# Nanobody designs against a Cellulosimicrobium DUF6318 protein

The target is a DUF6318 domain-containing protein from Cellulosimicrobium, possibly a single domain of it, and the binder is a 118-residue nanobody. All structures and outcomes here are computational predictions, with no assay behind them.

Target sequence: MERDDAEGAAAAAEYFLELYPYVMATGDTADWEAMSHSQCDTCSDFLEQARTISLRDDVFSGGTVAATVDEPGRYVRDEATGLQPLDLTFEQEPISIVDRDGAEVFSTSMESDTRRVEMGTLDGEWIVVTIGEIPS

Starting nanobody: QVQLVETGGGLVQAGGSLRLSCATSGFTLSKSFSGWYRQAPGKERELVASITTTDRTYYADSVKGRFTISRDNAKNTISLEMNSLKPDDTAVYYCNILKSSGLFMSNWGQGTQVTVSS

Residues are numbered sequentially along each chain, not by an antibody scheme. The parent sequence is the best design so far, on which each new design is built and against which it is judged.

The starting nanobody straddles a target helix, which carries D45 through R56, and a target strand, which carries V105 and F106. Binder F33 in CDR1 lies between the two. In CDR2, binder T53 pairs backbone to backbone with target V105, and binder R56 forms salt bridges with target D99 and D101. In CDR3, binder L103 and F104 settle into a largely hydrophobic patch around target Y20, F46, F90 and I131. Framework residues Y37, L47 and W108 of the binder meet the helix.

## Design 1: S106V

S106V leaves predicted binding essentially unchanged. The CDR3 serine only grazes target D45, and valine finds no lasting partner, so the extra hydrophobic bulk seems to have little to do. The parent sequence stays.

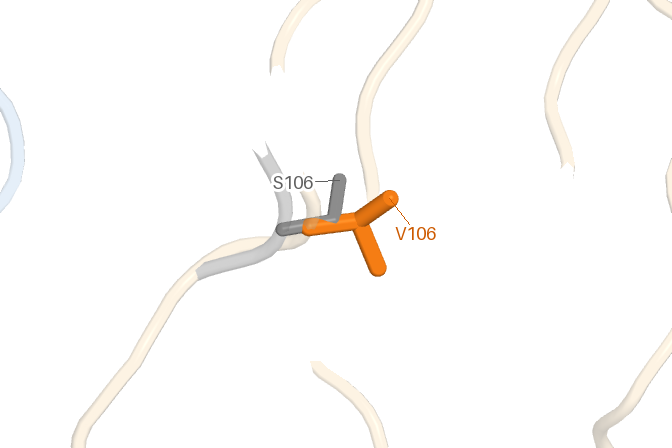
S106V, with no target residue near enough to draw; close-ups show the old side chain in gray, the new one in orange and target residues in blue. The close-ups each come from a single predicted structure, whose polar contacts are dashed; a bond that most other predictions lack is treated as absent in the text.

## Design 2: F33M, T54P, S101G and F104G

With F33M, T54P, S101G and F104G, predicted affinity is lower. Methionine only skims the helix and strand that binder F33 rested against, and glycine vacates the patch that binder F104 filled. Proline at CDR2 position 54 loses the hydrogen bond to the target E104 backbone, and the neighboring strand pairing disappears too. Binder G101 gains a backbone hydrogen bond to target E111. Any of the losses could be responsible, and the set is dropped.

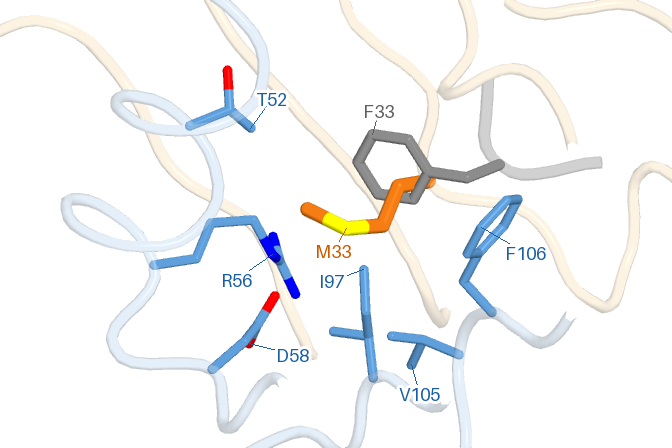
F33M beside target T52, R56, D58, I97, V105 and F106.

## Design 3: S34T and S106V

Pairing S34T with S106V is expected to hurt. CDR1 position 34 has no stable target contact with either side chain, and binder position 106 still only brushes target D45. Elsewhere, binder T53 loses its hydrogen bond to target E104 and binder L98 shifts from target Q49 to T52. The effect may be indirect, as the mutated residues' own contacts do not explain it. The pair is not kept.

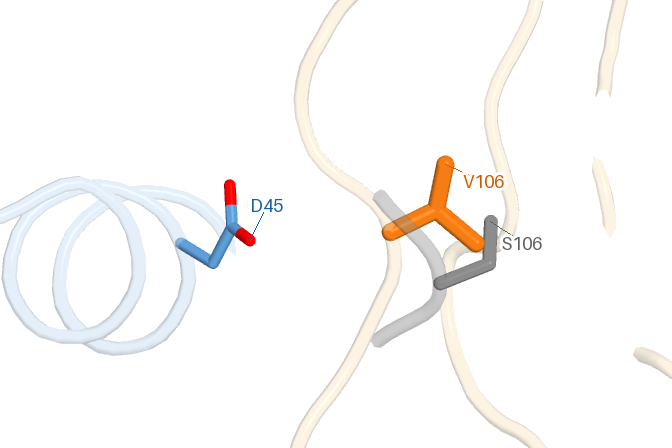
S106V near target D45.

## Design 4: T53R, Y58W, S100G and S101Y

Predicted binding is greatly reduced by T53R, Y58W, S100G and S101Y. In the parent sequence, binder T53 pairs with the target strand, Y58 leans on target L55 and R56, and S100 and S101 touch the target lightly. The variant cannot be placed reliably, so its contacts are unknown. The larger side chains may crowd the interface, but none can be singled out. The parent sequence stands.

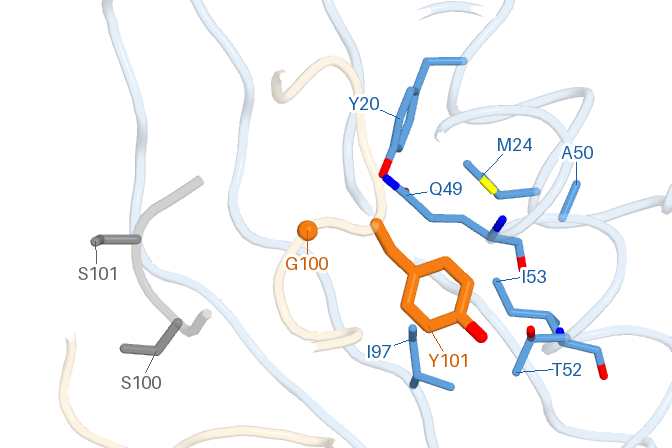
S101Y and S100G, with the variant laid onto the earlier design's pose, near target Y20, M24, Q49, T52, I53 and I97.

## Design 5: T54S and S100G

T54S and S100G together improve predicted binding. Serine preserves the CDR2 hydrogen bond to the target E104 backbone, while glycine, like the serine before it, just skirts target F106 through T108. The differences lie elsewhere: binder Y37 hydrogen-bonds to target T52, binder R45 forms a salt bridge with target E48, and the binder L103 backbone switches from target Y20 to Q92. Smaller residues may let the loops settle differently. Both mutations enter the parent sequence.

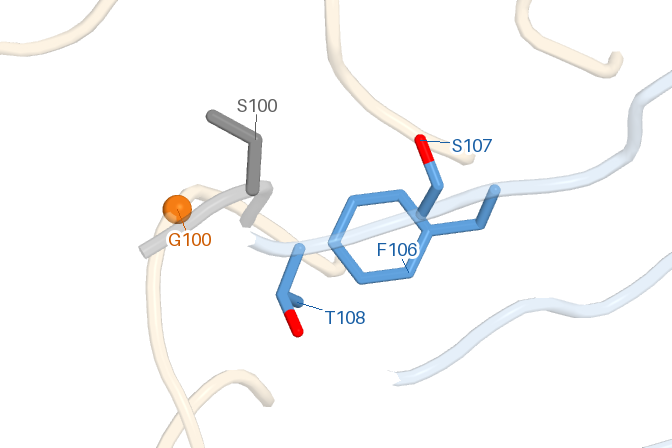
S100G alongside target F106, S107 and T108.

## Design 6: T53I, K99F, G102N and S106V

Predicted affinity is higher with T53I, K99F, G102N and S106V. Binder I53 gives up threonine's side-chain hydrogen bonds but retains the backbone pairing and lies against target E104, V105 and F106. In CDR3, K99 hardly reached target F106, whereas F99 nestles among target Q49, I53, I97 and F106. Binder N102 loses glycine's backbone bond to target E111, and V106 has no stable contact. Burying hydrophobic surface between helix and strand is a plausible source of the gain, though no mutation is isolated. All four are carried forward.

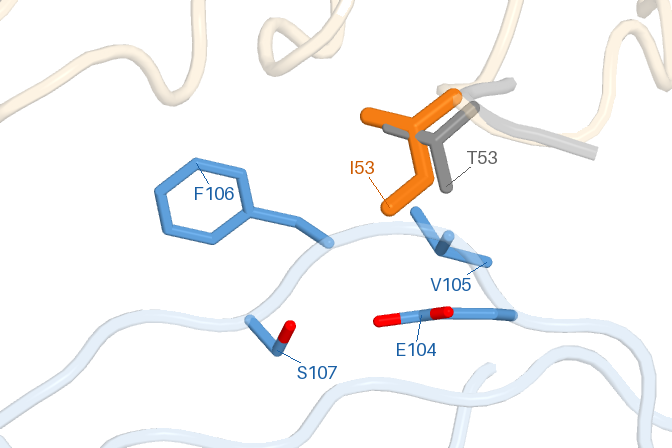
T53I against target E104, V105, F106 and S107.

## Design 7: I53T and F99R

I53T with F99R sharply lowers predicted affinity. Binder T53 recovers its hydrogen bonds to target E104 and V105, but R99 merely grazes target F106, abandoning the site the phenyl ring occupied. A charged side chain is probably a poor match for target I53, I97 and F106. The result supports a hydrophobic pair at binder positions 53 and 99 without dividing the credit, and the parent sequence keeps both.

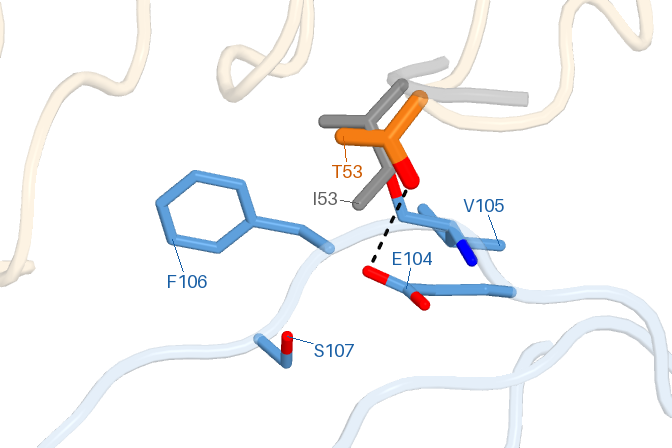
I53T next to target E104, V105, F106 and S107.

## Design 8: M105S

M105S makes no real difference to predicted binding. The CDR3 methionine lies along target D45, E48 and Q49, and serine lets go of them. Neighboring binder V106 moves onto target D45 and Q49, which may compensate. Methionine is retained, though it appears dispensable on this polar helix face.

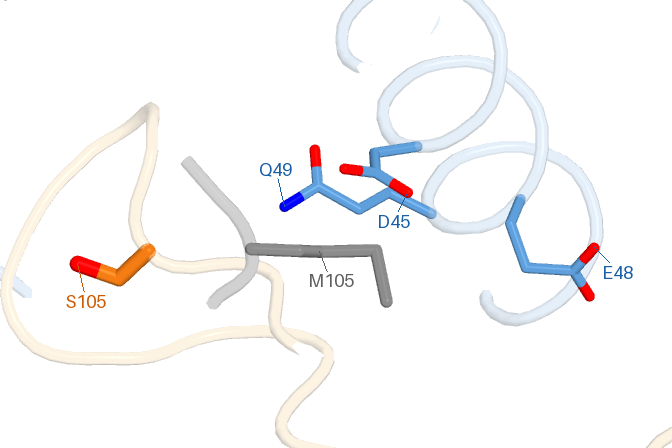
M105S near target D45, E48 and Q49.

## Design 9: L98E

Predicted binding is reduced by L98E. The CDR3 leucine rests on target T52 and bonds through its backbone to target Q49. Glutamate preserves both interactions and adds hydrogen bonds to the same residues. Partly burying a charge near acidic target E48 may cost more than those bonds return, so more contacts need not mean a better design. Leucine stays.

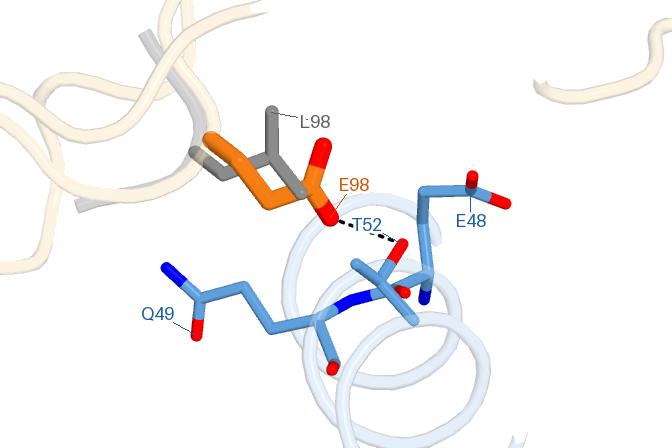
L98E among target E48, Q49 and T52.

## Design 10: F104W

F104W is expected to hurt binding. The CDR3 phenylalanine fits among target T42, F46, F90, R115 and I131. Tryptophan keeps target F46 and F90 but shifts toward L17, V65 and Q92, while binder L103 loses target Y20, F46 and F90. The larger ring seems to displace its neighbor from their shared patch, and it is not adopted.

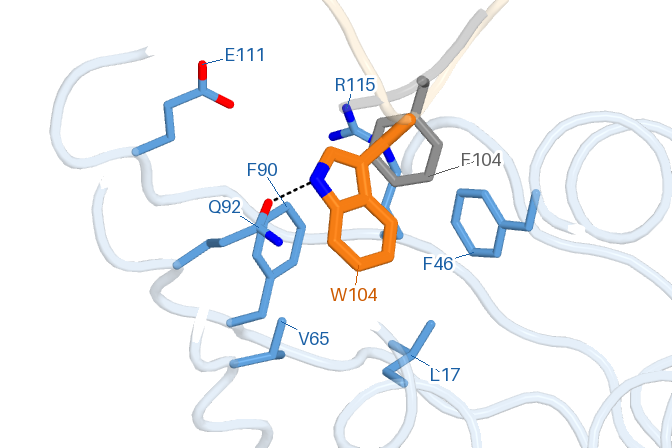
F104W amid target L17, F46, V65, F90, Q92, E111 and R115.

## Design 11: R56S

Predicted affinity holds about level with R56S. The CDR2 arginine forms salt bridges with target D99 and D101 and touches A103, while serine scarcely reaches D99. Salt bridges on an exposed loop often yield little because water competes for the charges, which may apply here. The parent sequence keeps arginine.

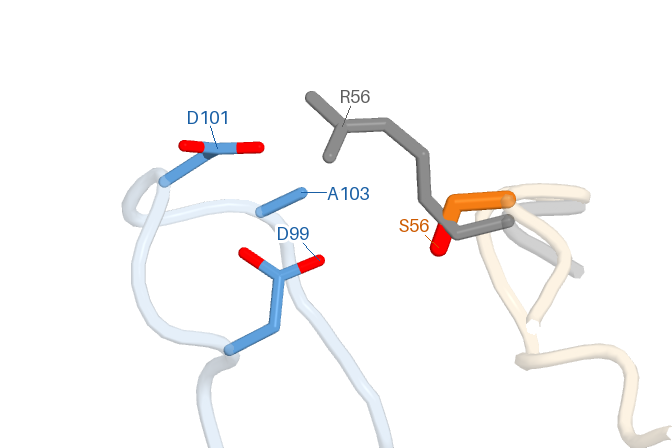
R56S facing target D99, D101 and A103.

## Design 12: S34T

On its own, S34T improves predicted binding. Neither serine nor threonine holds a target contact at this CDR1 position, but binder Y37 gains a hydrogen bond to target E48. An indirect effect on the nanobody's shape is possible. Since the same mutation accompanied lower predicted affinity in design 3, any benefit appears to depend on the surrounding sequence. T34 joins the parent sequence.

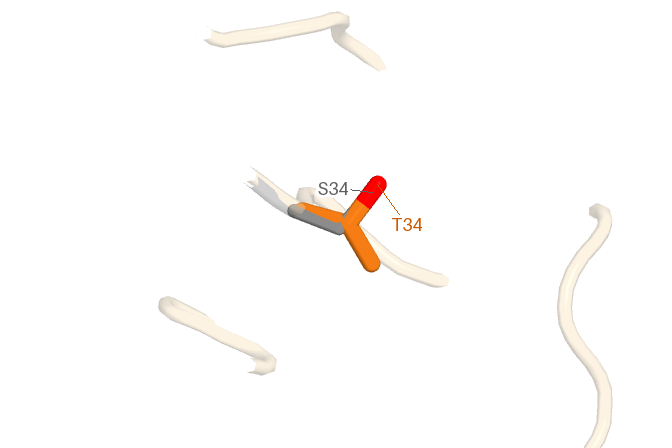
S34T, with no target residue close enough to draw.

## Design 13: K31W and F104W

The combination of K31W and F104W lowers predicted affinity. CDR1 position 31 only brushes target F106 with either side chain. Binder W104 this time leaves the hydrophobic patch and just grazes target Q49. Together with design 10, this suggests that tryptophan fits the phenylalanine site poorly. Neither mutation is kept.

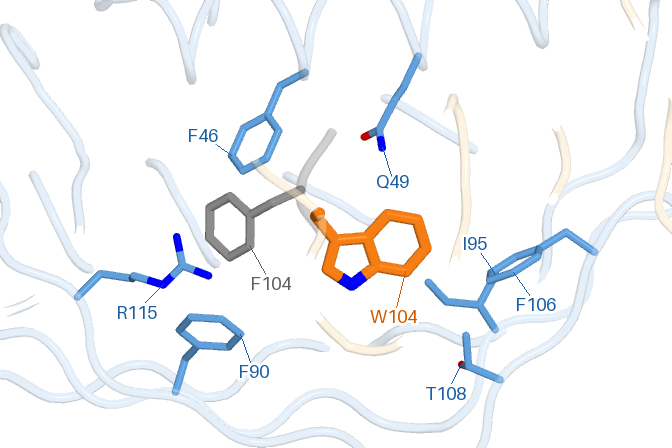
F104W with target F46, Q49, F90, I95, F106, T108 and R115.

## Design 14: L98Y

L98Y brings a large drop in predicted binding. Tyrosine maintains leucine's contact with target T52 and the backbone bond to Q49, but binder M105 comes away from target D45 and Q49. That hardly explains the size of the drop, since removing the methionine was tolerated. A bulky ring with a polar tip may sit badly in a space suited to leucine, which remains in place.

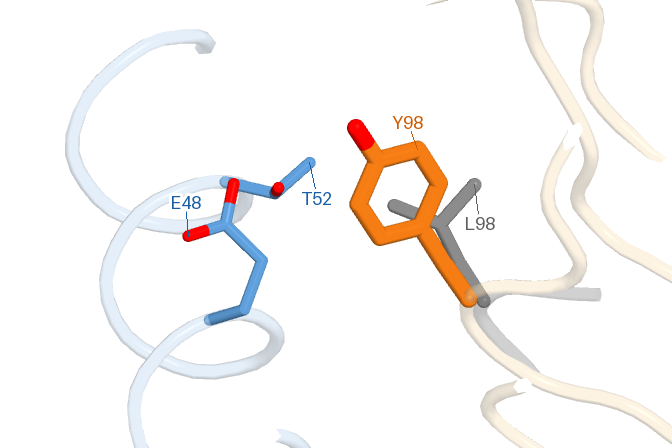
L98Y beside target E48 and T52.

## Design 15: L98G and G100K

Predicted binding is reduced when L98G and G100K are combined. Binder G98 loses both the contact with target T52 and the backbone bond to Q49. Binder K100, where glycine only skimmed target F106, gains a salt bridge to target D45 and a backbone bond to Q49. CDR3 appears to rearrange, and the new polar contacts may not repay the lost leucine. The parent sequence is unchanged.

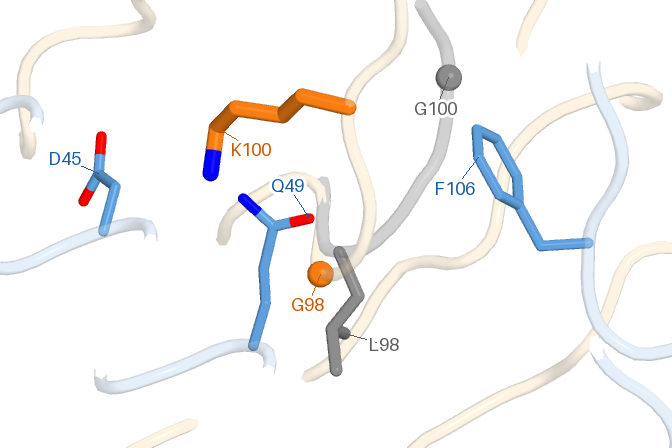
G100K and L98G, with the old binder laid onto the new pose, near target D45, Q49 and F106.

## Design 16: I53T and M105T

Together, I53T and M105T are expected to hurt. Binder T53 again hydrogen-bonds to target E104 and V105, but lacks isoleucine's close fit against the strand. Binder T105 largely withdraws from the helix, and L103 loses target F90 and Q92. The tolerance of M105S makes I53T the likelier cause, although threonine at binder position 105 could also disturb CDR3. Both are discarded.

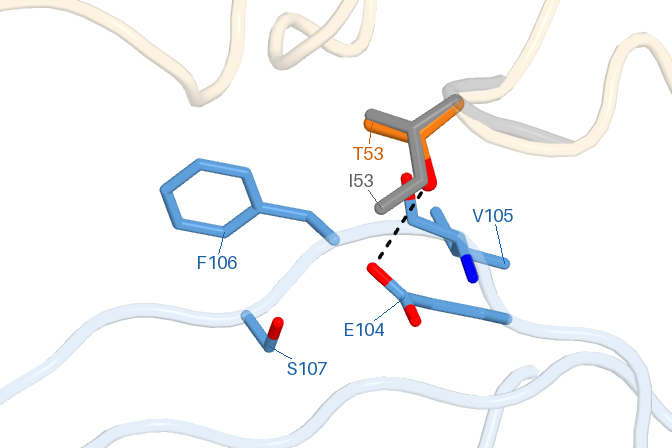
I53T along target E104, V105, F106 and S107.

## Design 17: F33Y, I53T, Y58A and L103K

With F33Y, I53T, Y58A and L103K, predicted affinity is much lower. Binder Y33 hydrogen-bonds to target R56 but leaves target T52, binder T53 restores its polar bonds to the strand, and binder A58 loses target L55. Binder K103 stays among target Y20, F46 and F90 and bonds to Q92, but loses L17. Placing a charge in that hydrophobic patch is probably costly, though the other mutations may share the blame. None is carried forward.

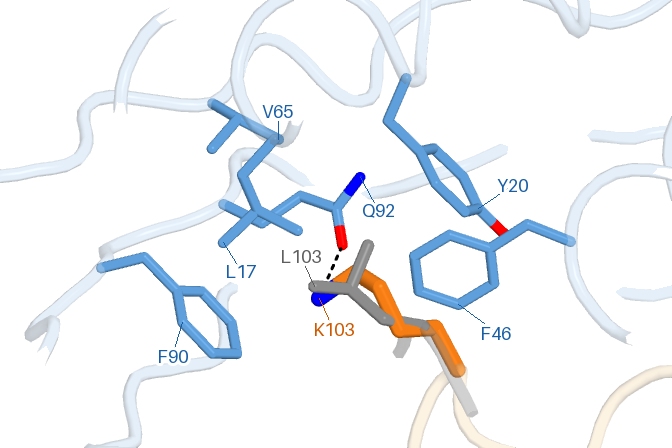
L103K among target L17, Y20, F46, V65, F90 and Q92.

## Design 18: F33Y, S50D, T52S and G100E

F33Y, S50D, T52S and G100E greatly reduce predicted binding. Binder Y33 again swaps contact with target T52 for a hydrogen bond to target R56, and CDR2 D50 forms a salt bridge with that arginine, which serine hardly reached. Binder S52 still touches target V105, while E100, like glycine, makes only glancing contact. Shedding water from the new polar groups, or adding negative charge against an acidic target, may outweigh the new bonds. The parent sequence stands.

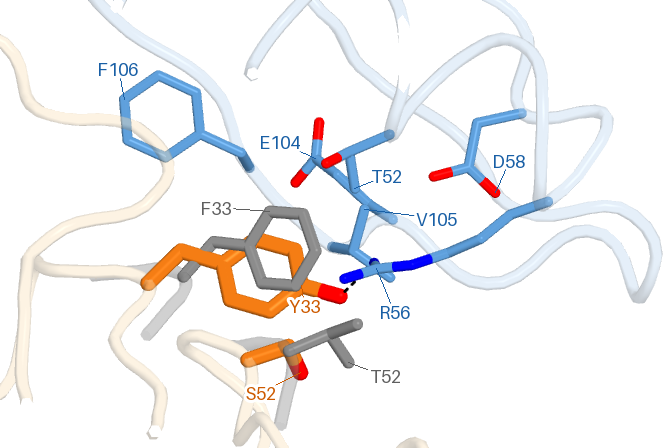
F33Y and T52S near target T52, R56, D58, E104, V105 and F106.

## The resulting design and what the target favors

Design 12 is the best overall, carrying S34T, T53I, T54S, K99F, S100G, G102N and S106V. Its predicted affinity is far higher than that of the starting nanobody, and its interface is modelled with confidence.

Final nanobody: QVQLVETGGGLVQAGGSLRLSCATSGFTLSKSFTGWYRQAPGKERELVASITISDRTYYADSVKGRFTISRDNAKNTISLEMNSLKPDDTAVYYCNILFGSNLFMVNWGQGTQVTVSS

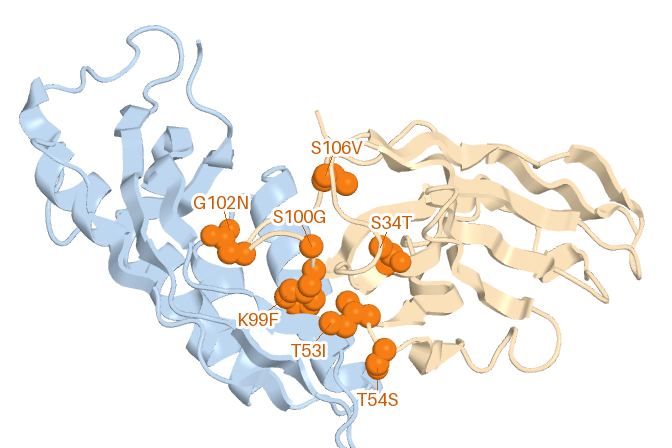
The whole final complex, with the target in pale blue, the binder in pale orange and side chains that differ from the start as orange spheres.

The predictions favor well-fitted hydrophobic side chains in two regions. In the patch around target Y20, F46, F90 and I131, they favor leucine at binder position 103 and phenylalanine at 104. Along and between the target helix and strand, they favor binder F33, I53, L98 and F99, with the backbone of position 53 paired to target V105. Single mutations support L98 and F104, while the evidence for the others comes from combinations.

Around that core, the predictions favor small residues at binder positions 54 and 100 and, in this background, threonine at 34. Binder R56 and M105 each tolerate serine despite their contacts. The changes to avoid are a larger ring at binder position 104, a charged or aromatic residue at 98, and probably charges at 99 or 103. Trading hydrophobic fit for extra hydrogen bonds or salt bridges repeatedly accompanies lower predicted affinity against this target.